# Fitting a minibinder to a bacterial SCP2 domain

The target is a bacterial SCP2 domain-containing protein: MSLKELFAGLQEKINSDPSKIAGIAATYQFCLSGEGGGDYNVVFADGTGQVNEGLADNANITIRMEAVDFLDLTTGKLDAMGAFMTGKLKVEGDMSLAMRLQGLLG

The starting binder is a 94-residue minibinder: MSAKERLIEFLSNASNKHLARYVADFALYFGPKYMTPSQIRKLRRLYRKFKEAYENGEEDYSELREEFLEIVSEVTENAPDEEIQKFLDLIKEQ

Backbone model:
């Protein structure tokens, strides 16, 4: 499964439950390293999430991790809190937005 | 009551099944700006212990909870009341 396919699925999942993203107006930048890696951003606004490829001009929070670990995160094999606590997931920016990450992915 | 006192009261009464998450949330929110490396290492240890205790079906979390609350008290001494209240509001929304 490519990152492009993974983020397309994530976009569908995010938009399938507007209650989880209600009130979020922010851009999450994902910088995914290693084999199969790449940069993606998700813009949350107006009760929807829009996935874009590449670097956003103005991200509120940046998530950095290896692409293989991100796949585990989105499939439920790795939880966001555990990934952060073990150093597999690094966060820069607004920490209140970081705390919402697990709910947005799962 | 201060935001510190409200947070400590909330965590004192928190369900055992949520304690590991609150440890991780606290480390994430306060770690970069308000915690020493030693305090972060203690929270990592507590995270593992709370997870293990829950997975093993343990019923008595009082000693681990006390360790967590001691760190919470120490860290929040140096954090603005506004930041503590914002954190408390965030974990209550869960």
């Amino acid at each position: 499964m490519s990152l492009k396919e993974l983020f397309a699925g994530l976009q569908e999942k995010i938009n399938s439950d507007p209650s989880k993203i209600a009130g979020i107006a922010a851009t999450y930048q994902f910088c995914l390293s290693g084999e199969g890696g790449g940069d993606y951003n998700v813009v949350f606004a107006d009760g929807t999430g829009q996935v874009n490829e590449g670097l956003a001009d103005n991200a509120n929070i940046t998530i950095r991790m290896e692409a293989v670990d991100f796949l585990d995160l989105t499939t439920g094999k790795l939880d966001a809190m555990g990934a952060f606590m073990t150093g597999k997931l690094k966060v820069e920016g607004d920490m209140s937005l970081a705390m919402r990450l697990q709910g947005l992915l799962g | 009551m201060s935001a510190k006192e409200r947070l400590i009261e909330f965590l004192s009464n928190a369900s055992n099944k949520h304690l590991a998450r609150y440890v991780a949330d606290f480390a994430l929110y306060f770690g970069p700006k308000y915690m020493t490396p030693s305090q972060i290492r203690k929270l990592r240890r507590l995270y593992r212990k709370f997870k293990e205790a829950y997975e093993n079906g343990e019923e008595d979390y009082s000693e681990l909870r006390e360790e967590f609350l001691e760190i919470v008290s120490e860290v929040t001494e140096n954090a603005p009341d506004e930041e503590i209240q914002k954190f408390l509001d965030l974990i209550k929304e869960q």

The site is mostly helical and rich in methionine. Target Met81, Gly82, Phe84 and Met85 form one part, and target Met95, Ser96, Ala98 and Met99 form another. The binder's second helix spans both, with its third helix beside the first part and its fifth beside the other.

All structures and binding outcomes here are computed predictions, untested by experiment. Every mutation is made in the binder, and each variant is compared with the working design, the best one so far.

## The central helix and its neighbours

Binder Leu28 touches target Phe84, Val91, Met95, Ala98 and Met99, while binder Arg44 lies against target Met85 and hydrogen-bonds to its backbone. What happens to binding with Leu28 to Lys and Arg44 to Leu?

Predicted binding deteriorates sharply, and the variant cannot be placed reliably on the target. Burying a charged lysine among nonpolar side chains is a plausible cause, though the loss of the arginine may also matter.

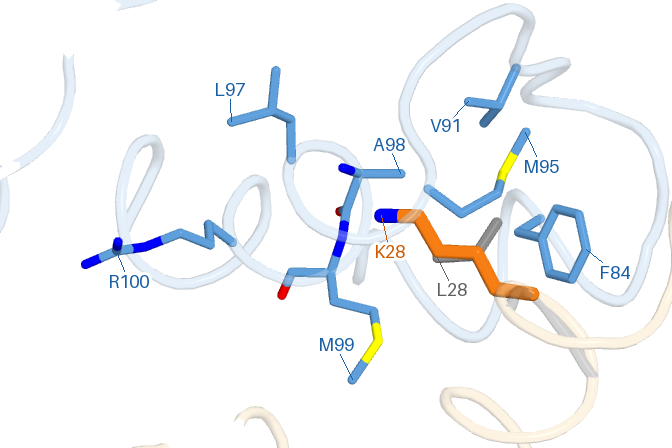
Leu28 to Lys laid onto the earlier pose, with the old side chain gray, the new one orange, and target Phe84, Val91, Met95, Ala98 and Met99 among the residues in blue. Only one of the repeated predictions is pictured each time, with dashes for its possible hydrogen bonds; the text follows the consensus of the predictions, so the two can differ.

Binder Ala27 touches target Met85. Is Ala27 to Gln bad news for binding?

No, the prediction is good news, and this becomes the working design. Gln27 reaches target Phe84 as well as Met85, although binder Tyr29 loses contact with target Ser96. The longer side chain probably covers more of the patch while leaving its amide accessible to water.

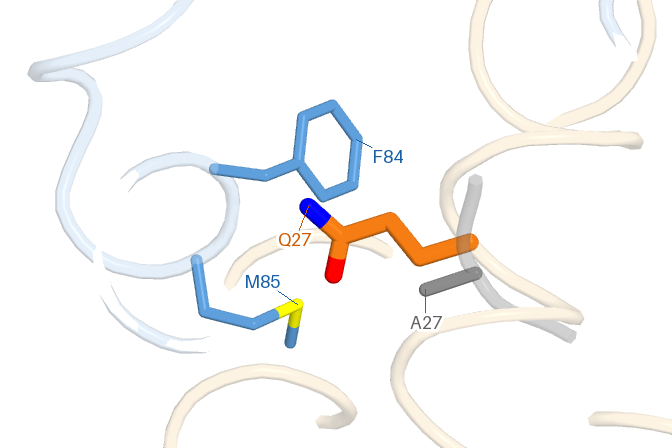
Ala27 to Gln, beside target Phe84 and Met85.

Binder Leu28 sits in the cluster around target Phe84 and Val91, and binder Phe87 rests on target Met99. Could Leu28 to Val with Phe87 to Leu boost affinity?

No, predicted binding falls steeply, and no dependable bound arrangement emerges. Valine is shorter than leucine and less suited to a helix, so it may fill the cluster poorly, but this pair alone cannot assign the blame.

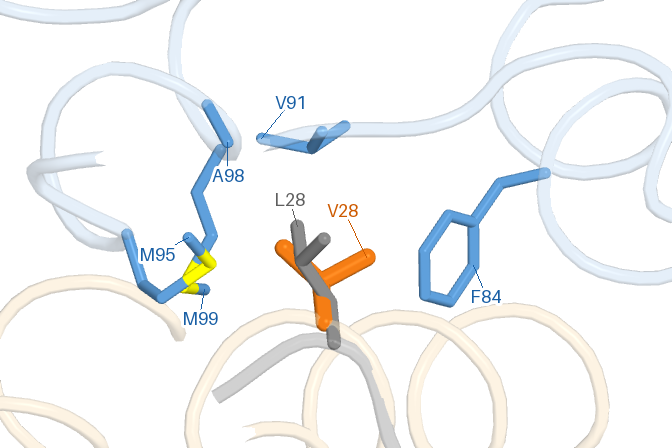
Leu28 to Val, among target Phe84, Val91, Met95, Ala98 and Met99.

Binder Tyr29 lies against target Met99. Is the Tyr29 to Leu variant worth synthesizing for tighter binding?

Probably not, since predicted binding looks unchanged, and Tyr29 stays. Leu29 touches target Met95, Ser96 and Met99, and binder Lys51 gains a salt bridge to target Asp79. However, binder Phe87 leaves target Met99 and binder Leu90 leaves target Ser96, so gains and losses may cancel.

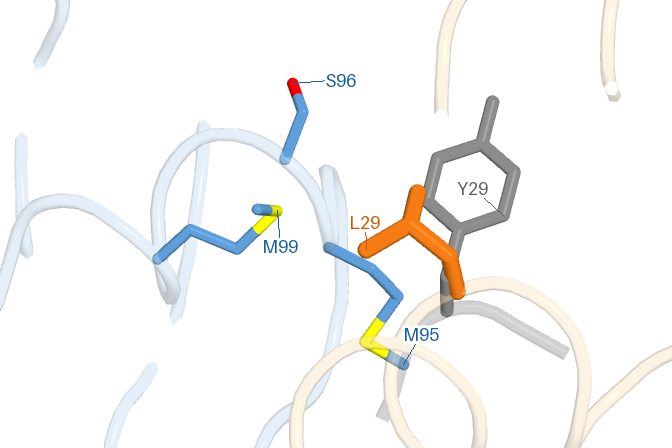
Tyr29 to Leu, with target Met95, Ser96 and Met99.

Binder Leu28 reaches through its cluster to target Val91, and binder Arg44 bonds to the backbone of target Met85. Could Leu28 to Met with Arg44 to Ile weaken the interaction?

Yes, it is predicted to. Met28 keeps the rest of the cluster but misses target Val91, and Ile44 touches target Met85 without the hydrogen bond. Either loss could contribute.

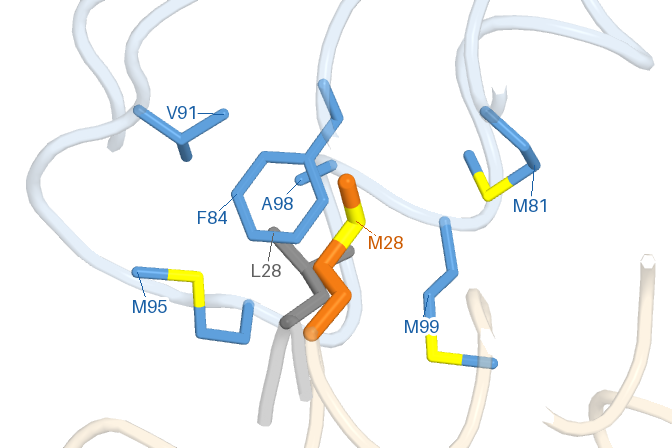
Leu28 to Met, among target Met81, Phe84, Val91, Met95, Ala98 and Met99.

## The flank near target Ser96 and Met99

Binder Lys86 only grazes target Ser96. What happens to binding with Lys86 to Glu?

Predicted binding stays level, and the mutation is set aside. Glu86 is just as peripheral, while binder Leu90 gains contact with target Arg100. The position seems too far out for its charge to matter much.

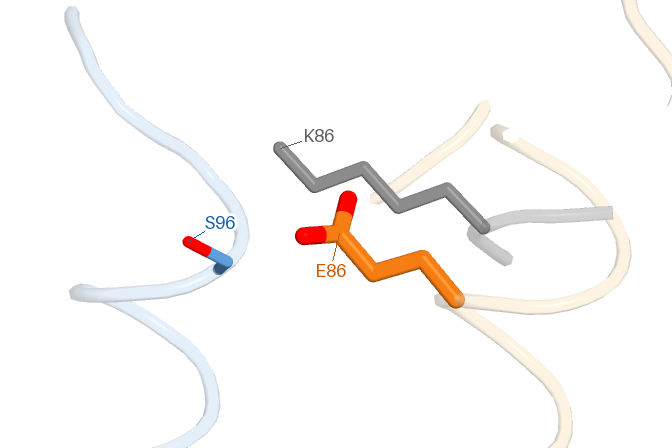
Lys86 to Glu, near target Ser96.

Binder Phe87 rests on target Met99. Is Phe87 to Leu, by itself, bad news?

No, the prediction is neither good nor bad, and Phe87 stays. Leucine keeps the contact, so an aromatic ring appears unnecessary. This also points to Val28 as the main problem when the two mutations come together.

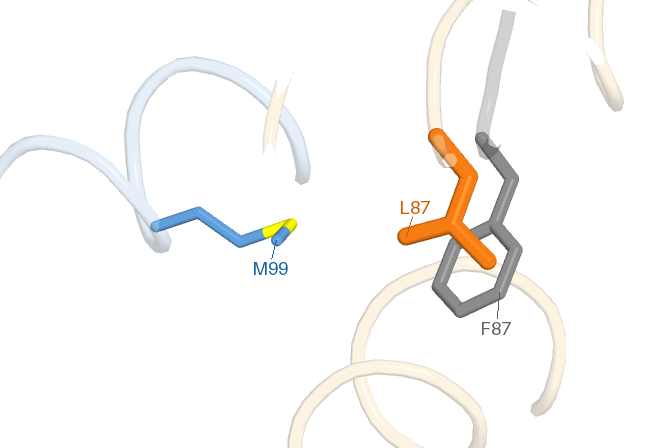
Phe87 to Leu, beside target Met99.

Binder Gln27 covers target Phe84 and Met85, and binder Leu90 meets target Ser96 and Met99. Could Gln27 to Val with Leu90 to Gln boost affinity?

No, the pair is expected to reduce it. Both positions keep their partners, and Gln90 adds hydrogen bonds to the side chain and backbone of target Ser96, but binder Arg21 and Tyr47 lose target Met81. The new bonds may not repay the cost of taking polar groups out of water, or valine may suit the helix poorly.

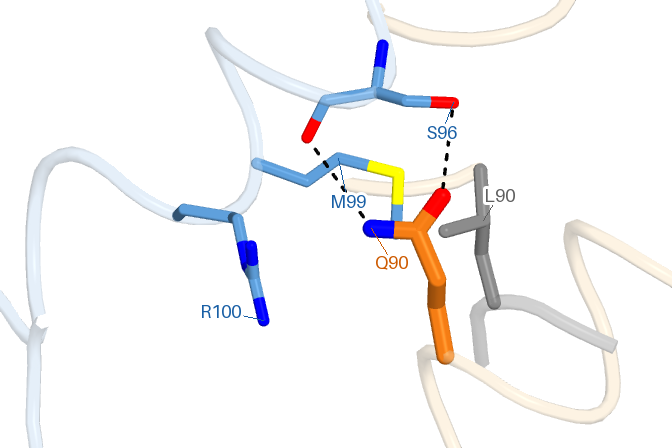
Leu90 to Gln, with target Ser96, Met99 and Arg100.

## Around the target's methionines

Binder Tyr47 lies over target Met81, Gly82 and Met85. Is Tyr47 to Met worth making if the goal is tighter binding?

No, it is predicted to bind far worse, with no trustworthy placement on the target. Glycine leaves the target's backbone exposed, and a broad, rigid ring probably covers that spot better than a flexible chain.

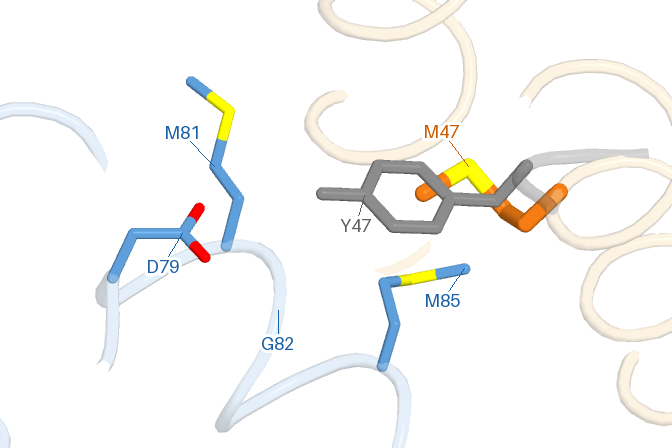
Tyr47 to Met laid onto the earlier pose, with target Asp79, Met81, Gly82 and Met85.

Binder Arg21 leans on target Met81. Could Arg21 to Val weaken the interaction?

Yes, the modelled interaction is weaker. Val21 still touches target Met81, so the contacts do not explain the result. Valine's low preference for helices is one possibility.

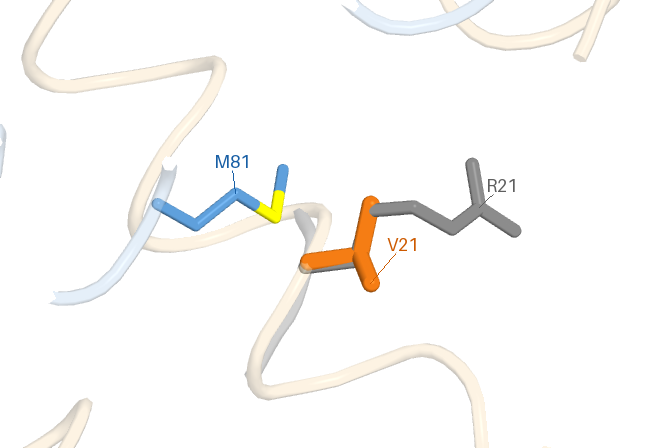
Arg21 to Val, beside target Met81.

Binder Tyr29 contacts target Met99, and binder Leu43 just brushes target Met85. What happens when the binder carries Tyr29 to Met and Leu43 to Pro?

Binding is predicted to deteriorate. Met29 touches target Met95, Ser96 and Met99, Pro43 remains marginal, and binder Lys51 forms a salt bridge with target Asp79. Proline lacks the backbone hydrogen that a helix uses for bonding and may disturb the third helix, though its effect is not isolated.

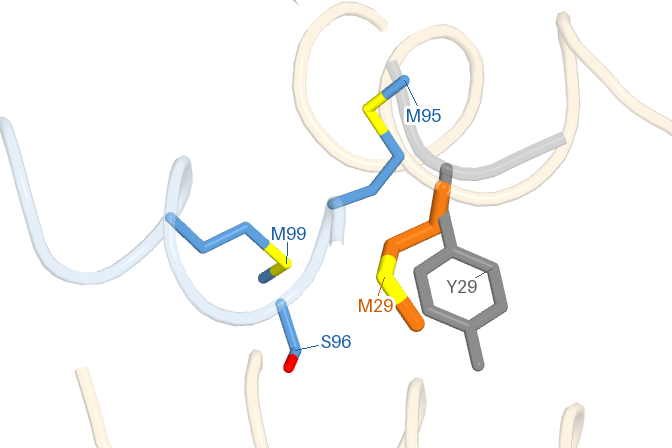
Tyr29 to Met, with target Met95, Ser96 and Met99.

Binder Asp25 sits against target Met99, and binder Lys86 skims target Ser96. Is Asp25 to Gln with Lys86 to Glu bad news for binding?

No, it is very good news: predicted binding improves greatly, and both mutations enter the working design. Gln25 spans target Met81 and Met99, Glu86 stays marginal, and binder Tyr29 regains target Ser96. Binder Arg21 and Tyr47 draw away from target Met81, and binder Arg44 loses its hydrogen bond.

Since Lys86 to Glu alone changes little, Gln25 probably supplies most of the gain. It removes a charge from beside a nonpolar surface, reaches farther and is more at home in a helix than aspartate.

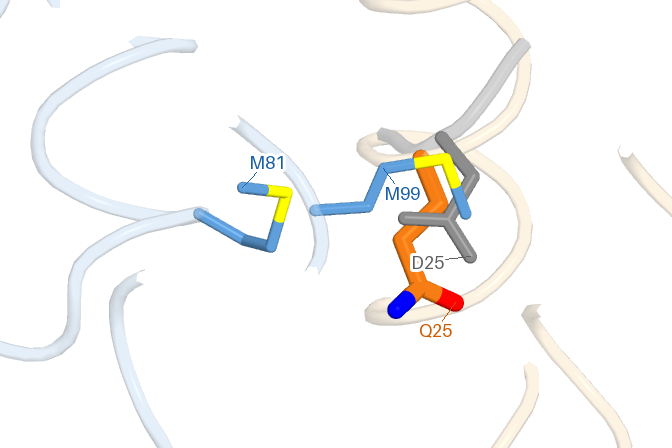
Asp25 to Gln, with target Met81 and Met99.

Binder Gln27 still lies on target Phe84 and Met85. Could Gln27 to Phe boost affinity?

No, computed binding declines. Phe27 has the same partners, binder Arg44 recovers its hydrogen bond, and binder Tyr29 loses target Ser96. The bulky ring may shift the helix where a flexible glutamine can adapt.

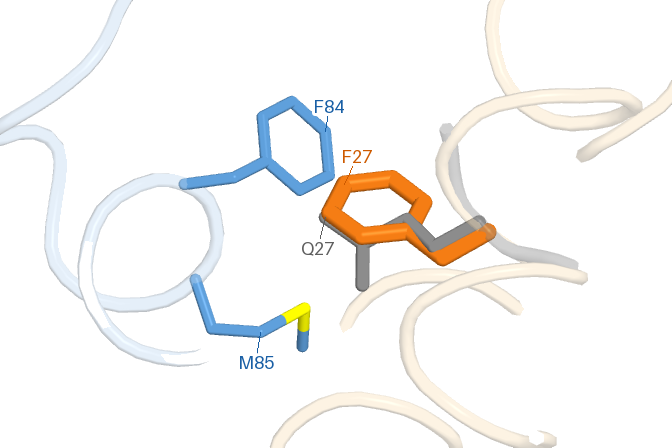
Gln27 to Phe, beside target Phe84 and Met85.

Binder Gln25 bridges target Met81 and Met99, and binder Tyr47 covers target Gly82 and Met85. Is a variant with Gln25 to Ile and Tyr47 to Phe worth synthesizing?

No, it is expected to bind far worse. Both positions keep their partners, Phe47 adds target Met81, and binder Arg44 regains its bond. Across the site, however, binder Tyr29 loses target Ser96 and Met99, and binder Phe87 also loses that methionine. The pair may tip the binder toward one side at the other's expense.

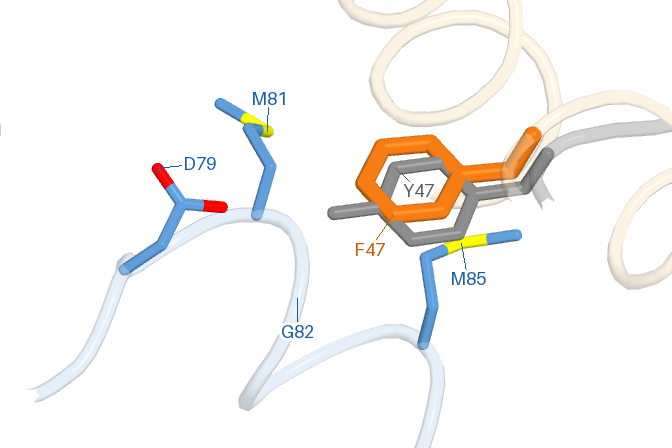
Tyr47 to Phe, with target Asp79, Met81, Gly82 and Met85.

Binder Ala24 nestles against target Met81 and Met85. Could Ala24 to Thr weaken the interaction?

Yes, and the predicted loss is large. Thr24 adds target Phe84, binder Tyr47 reaches target Met81, and binder Arg44 recovers its bond. Yet binder Gln25 loses target Met81, and binder Leu28 loses target Ala98. There seems to be room for little more than a methyl group, so a branched, polar side chain may unsettle its neighbours.

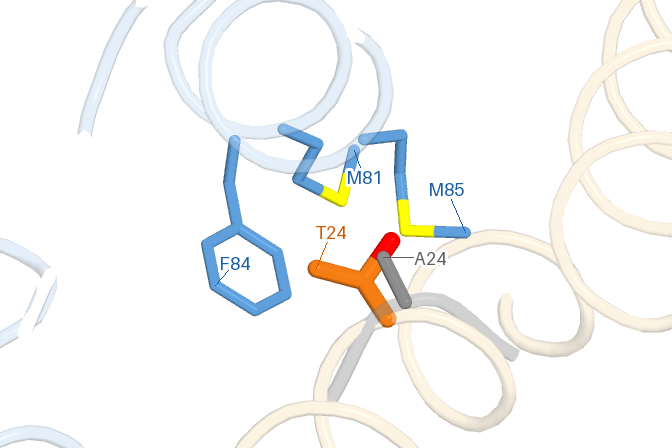
Ala24 to Thr, with target Met81, Phe84 and Met85.

The ring of binder Tyr47 rests on target Gly82 and Met85. What happens with Tyr47 to Phe alone?

Predicted binding deteriorates. Phe47 keeps both contacts, and binder Gln25 gains a hydrogen bond to target Gln102. The tyrosine hydroxyl appears useful, although these contacts do not show why. Its bond to the backbone of target Gly82 in the starting design is a possible clue. The steeper drop with Ile25 present suggests that isoleucine carries its own cost.

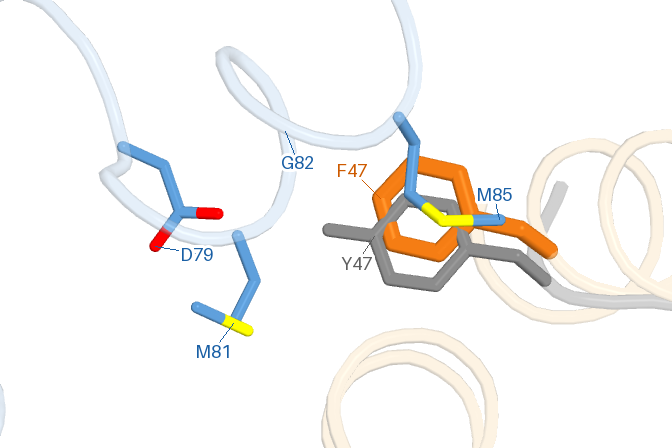
Tyr47 to Phe, near target Asp79, Met81, Gly82 and Met85.

## Toward the ends of the central helix

Binder Arg21 now only grazes target Met81, while binder Gln25 touches target Met81 and Met99. Is Arg21 to Pro with Gln25 to Ile bad news?

Yes, the prediction is much worse. Ile25 keeps both methionines, binder Pro21 and Tyr47 settle against target Met81, and binder Arg44 regains its bond. As in the other Ile25 variant, binder Tyr29 and Phe87 lose target Met99, and the tyrosine also loses target Ser96. That repetition suggests the branched isoleucine disturbs this side, though proline may also strain the helix.

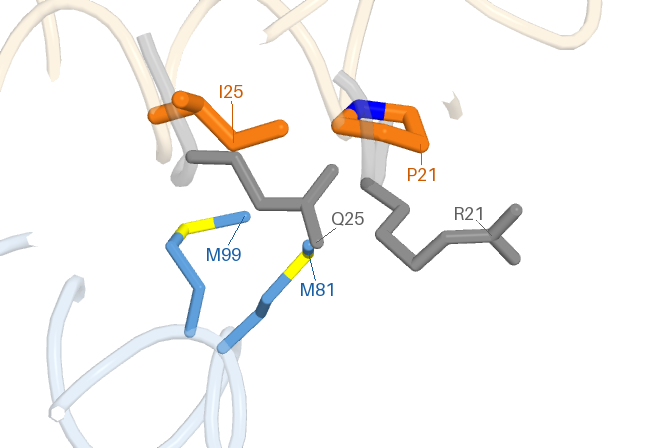
Gln25 to Ile and Arg21 to Pro, with target Met81 and Met99.

Binder Pro32 makes only glancing contact with target Met95. Could Pro32 to Glu boost affinity?

No, modelled binding stays level, and Pro32 is retained. Glu32 is equally peripheral, probably leaving its charge in water.

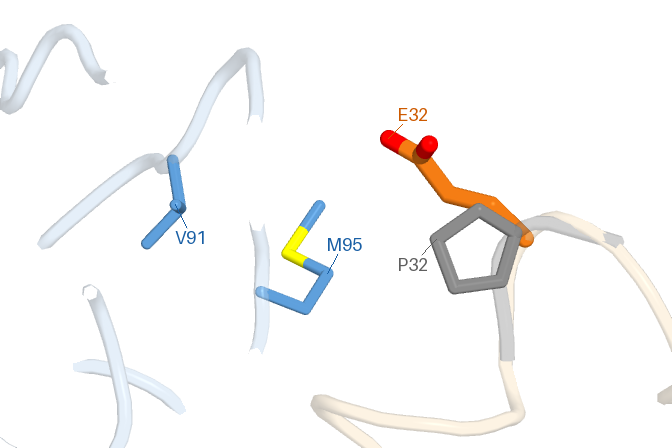
Pro32 to Glu, near target Val91 and Met95.

Binder Asn16 has no lasting contact with the target. Is Asn16 to Pro worth making for tighter binding?

Probably not, as predicted binding looks unchanged, and Asn16 stays. Pro16 also makes no consistent contact. Proline is often tolerated near the start of a helix, which may be the case here.

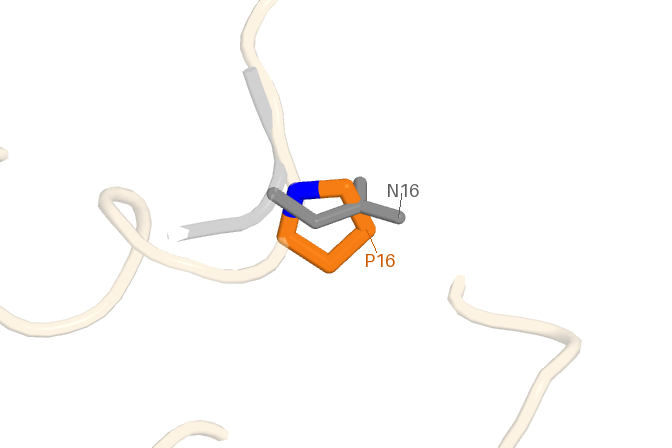
Asn16 to Pro, with no target residue close enough to draw.

## What this target wants

The best design carries Ala27 to Gln, Asp25 to Gln and Lys86 to Glu: MSAKERLIEFLSNASNKHLARYVAQFQLYFGPKYMTPSQIRKLRRLYRKFKEAYENGEEDYSELREEFLEIVSEVTENAPDEEIQEFLDLIKEQ

It is predicted to bind far better than the starting design. Its interface is modelled with confidence and includes a salt bridge from binder Glu93 to target Arg100.

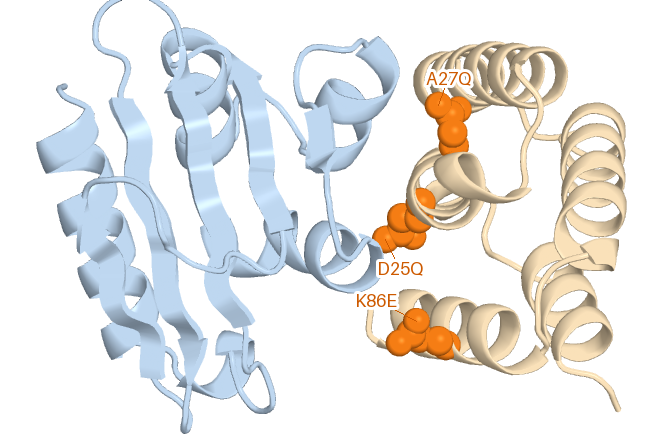
The final complex, with the target pale blue, the binder pale orange and the side chains that differ from the start as orange spheres.

The predictions favor a closely fitted central helix, with a small Ala24 against target Met81 and Met85 and with Leu28 in the nonpolar cluster around target Phe84 and Val91. At binder positions 25 and 27 they favor long, neutral, flexible glutamines, even though the target surface is greasy. Binder Tyr47 does best with both its ring and its hydroxyl over target Gly82.

On the flank around target Met99, binder Tyr29, Phe87 and Leu90 supply nonpolar packing, and leucine serves about as well at 29 or 87. Peripheral binder positions 16, 32 and 86 tolerate the mutations tried.

The predictions argue against enlarging binder position 24, shortening or charging 28, and replacing Tyr47. They also disfavor aspartate or isoleucine at 25, phenylalanine at 27, valine at 21 and, less certainly, proline at 21 or 43. An added hydrogen bond is no assurance of better predicted binding: the favored binder stays seated on both parts of the site at once.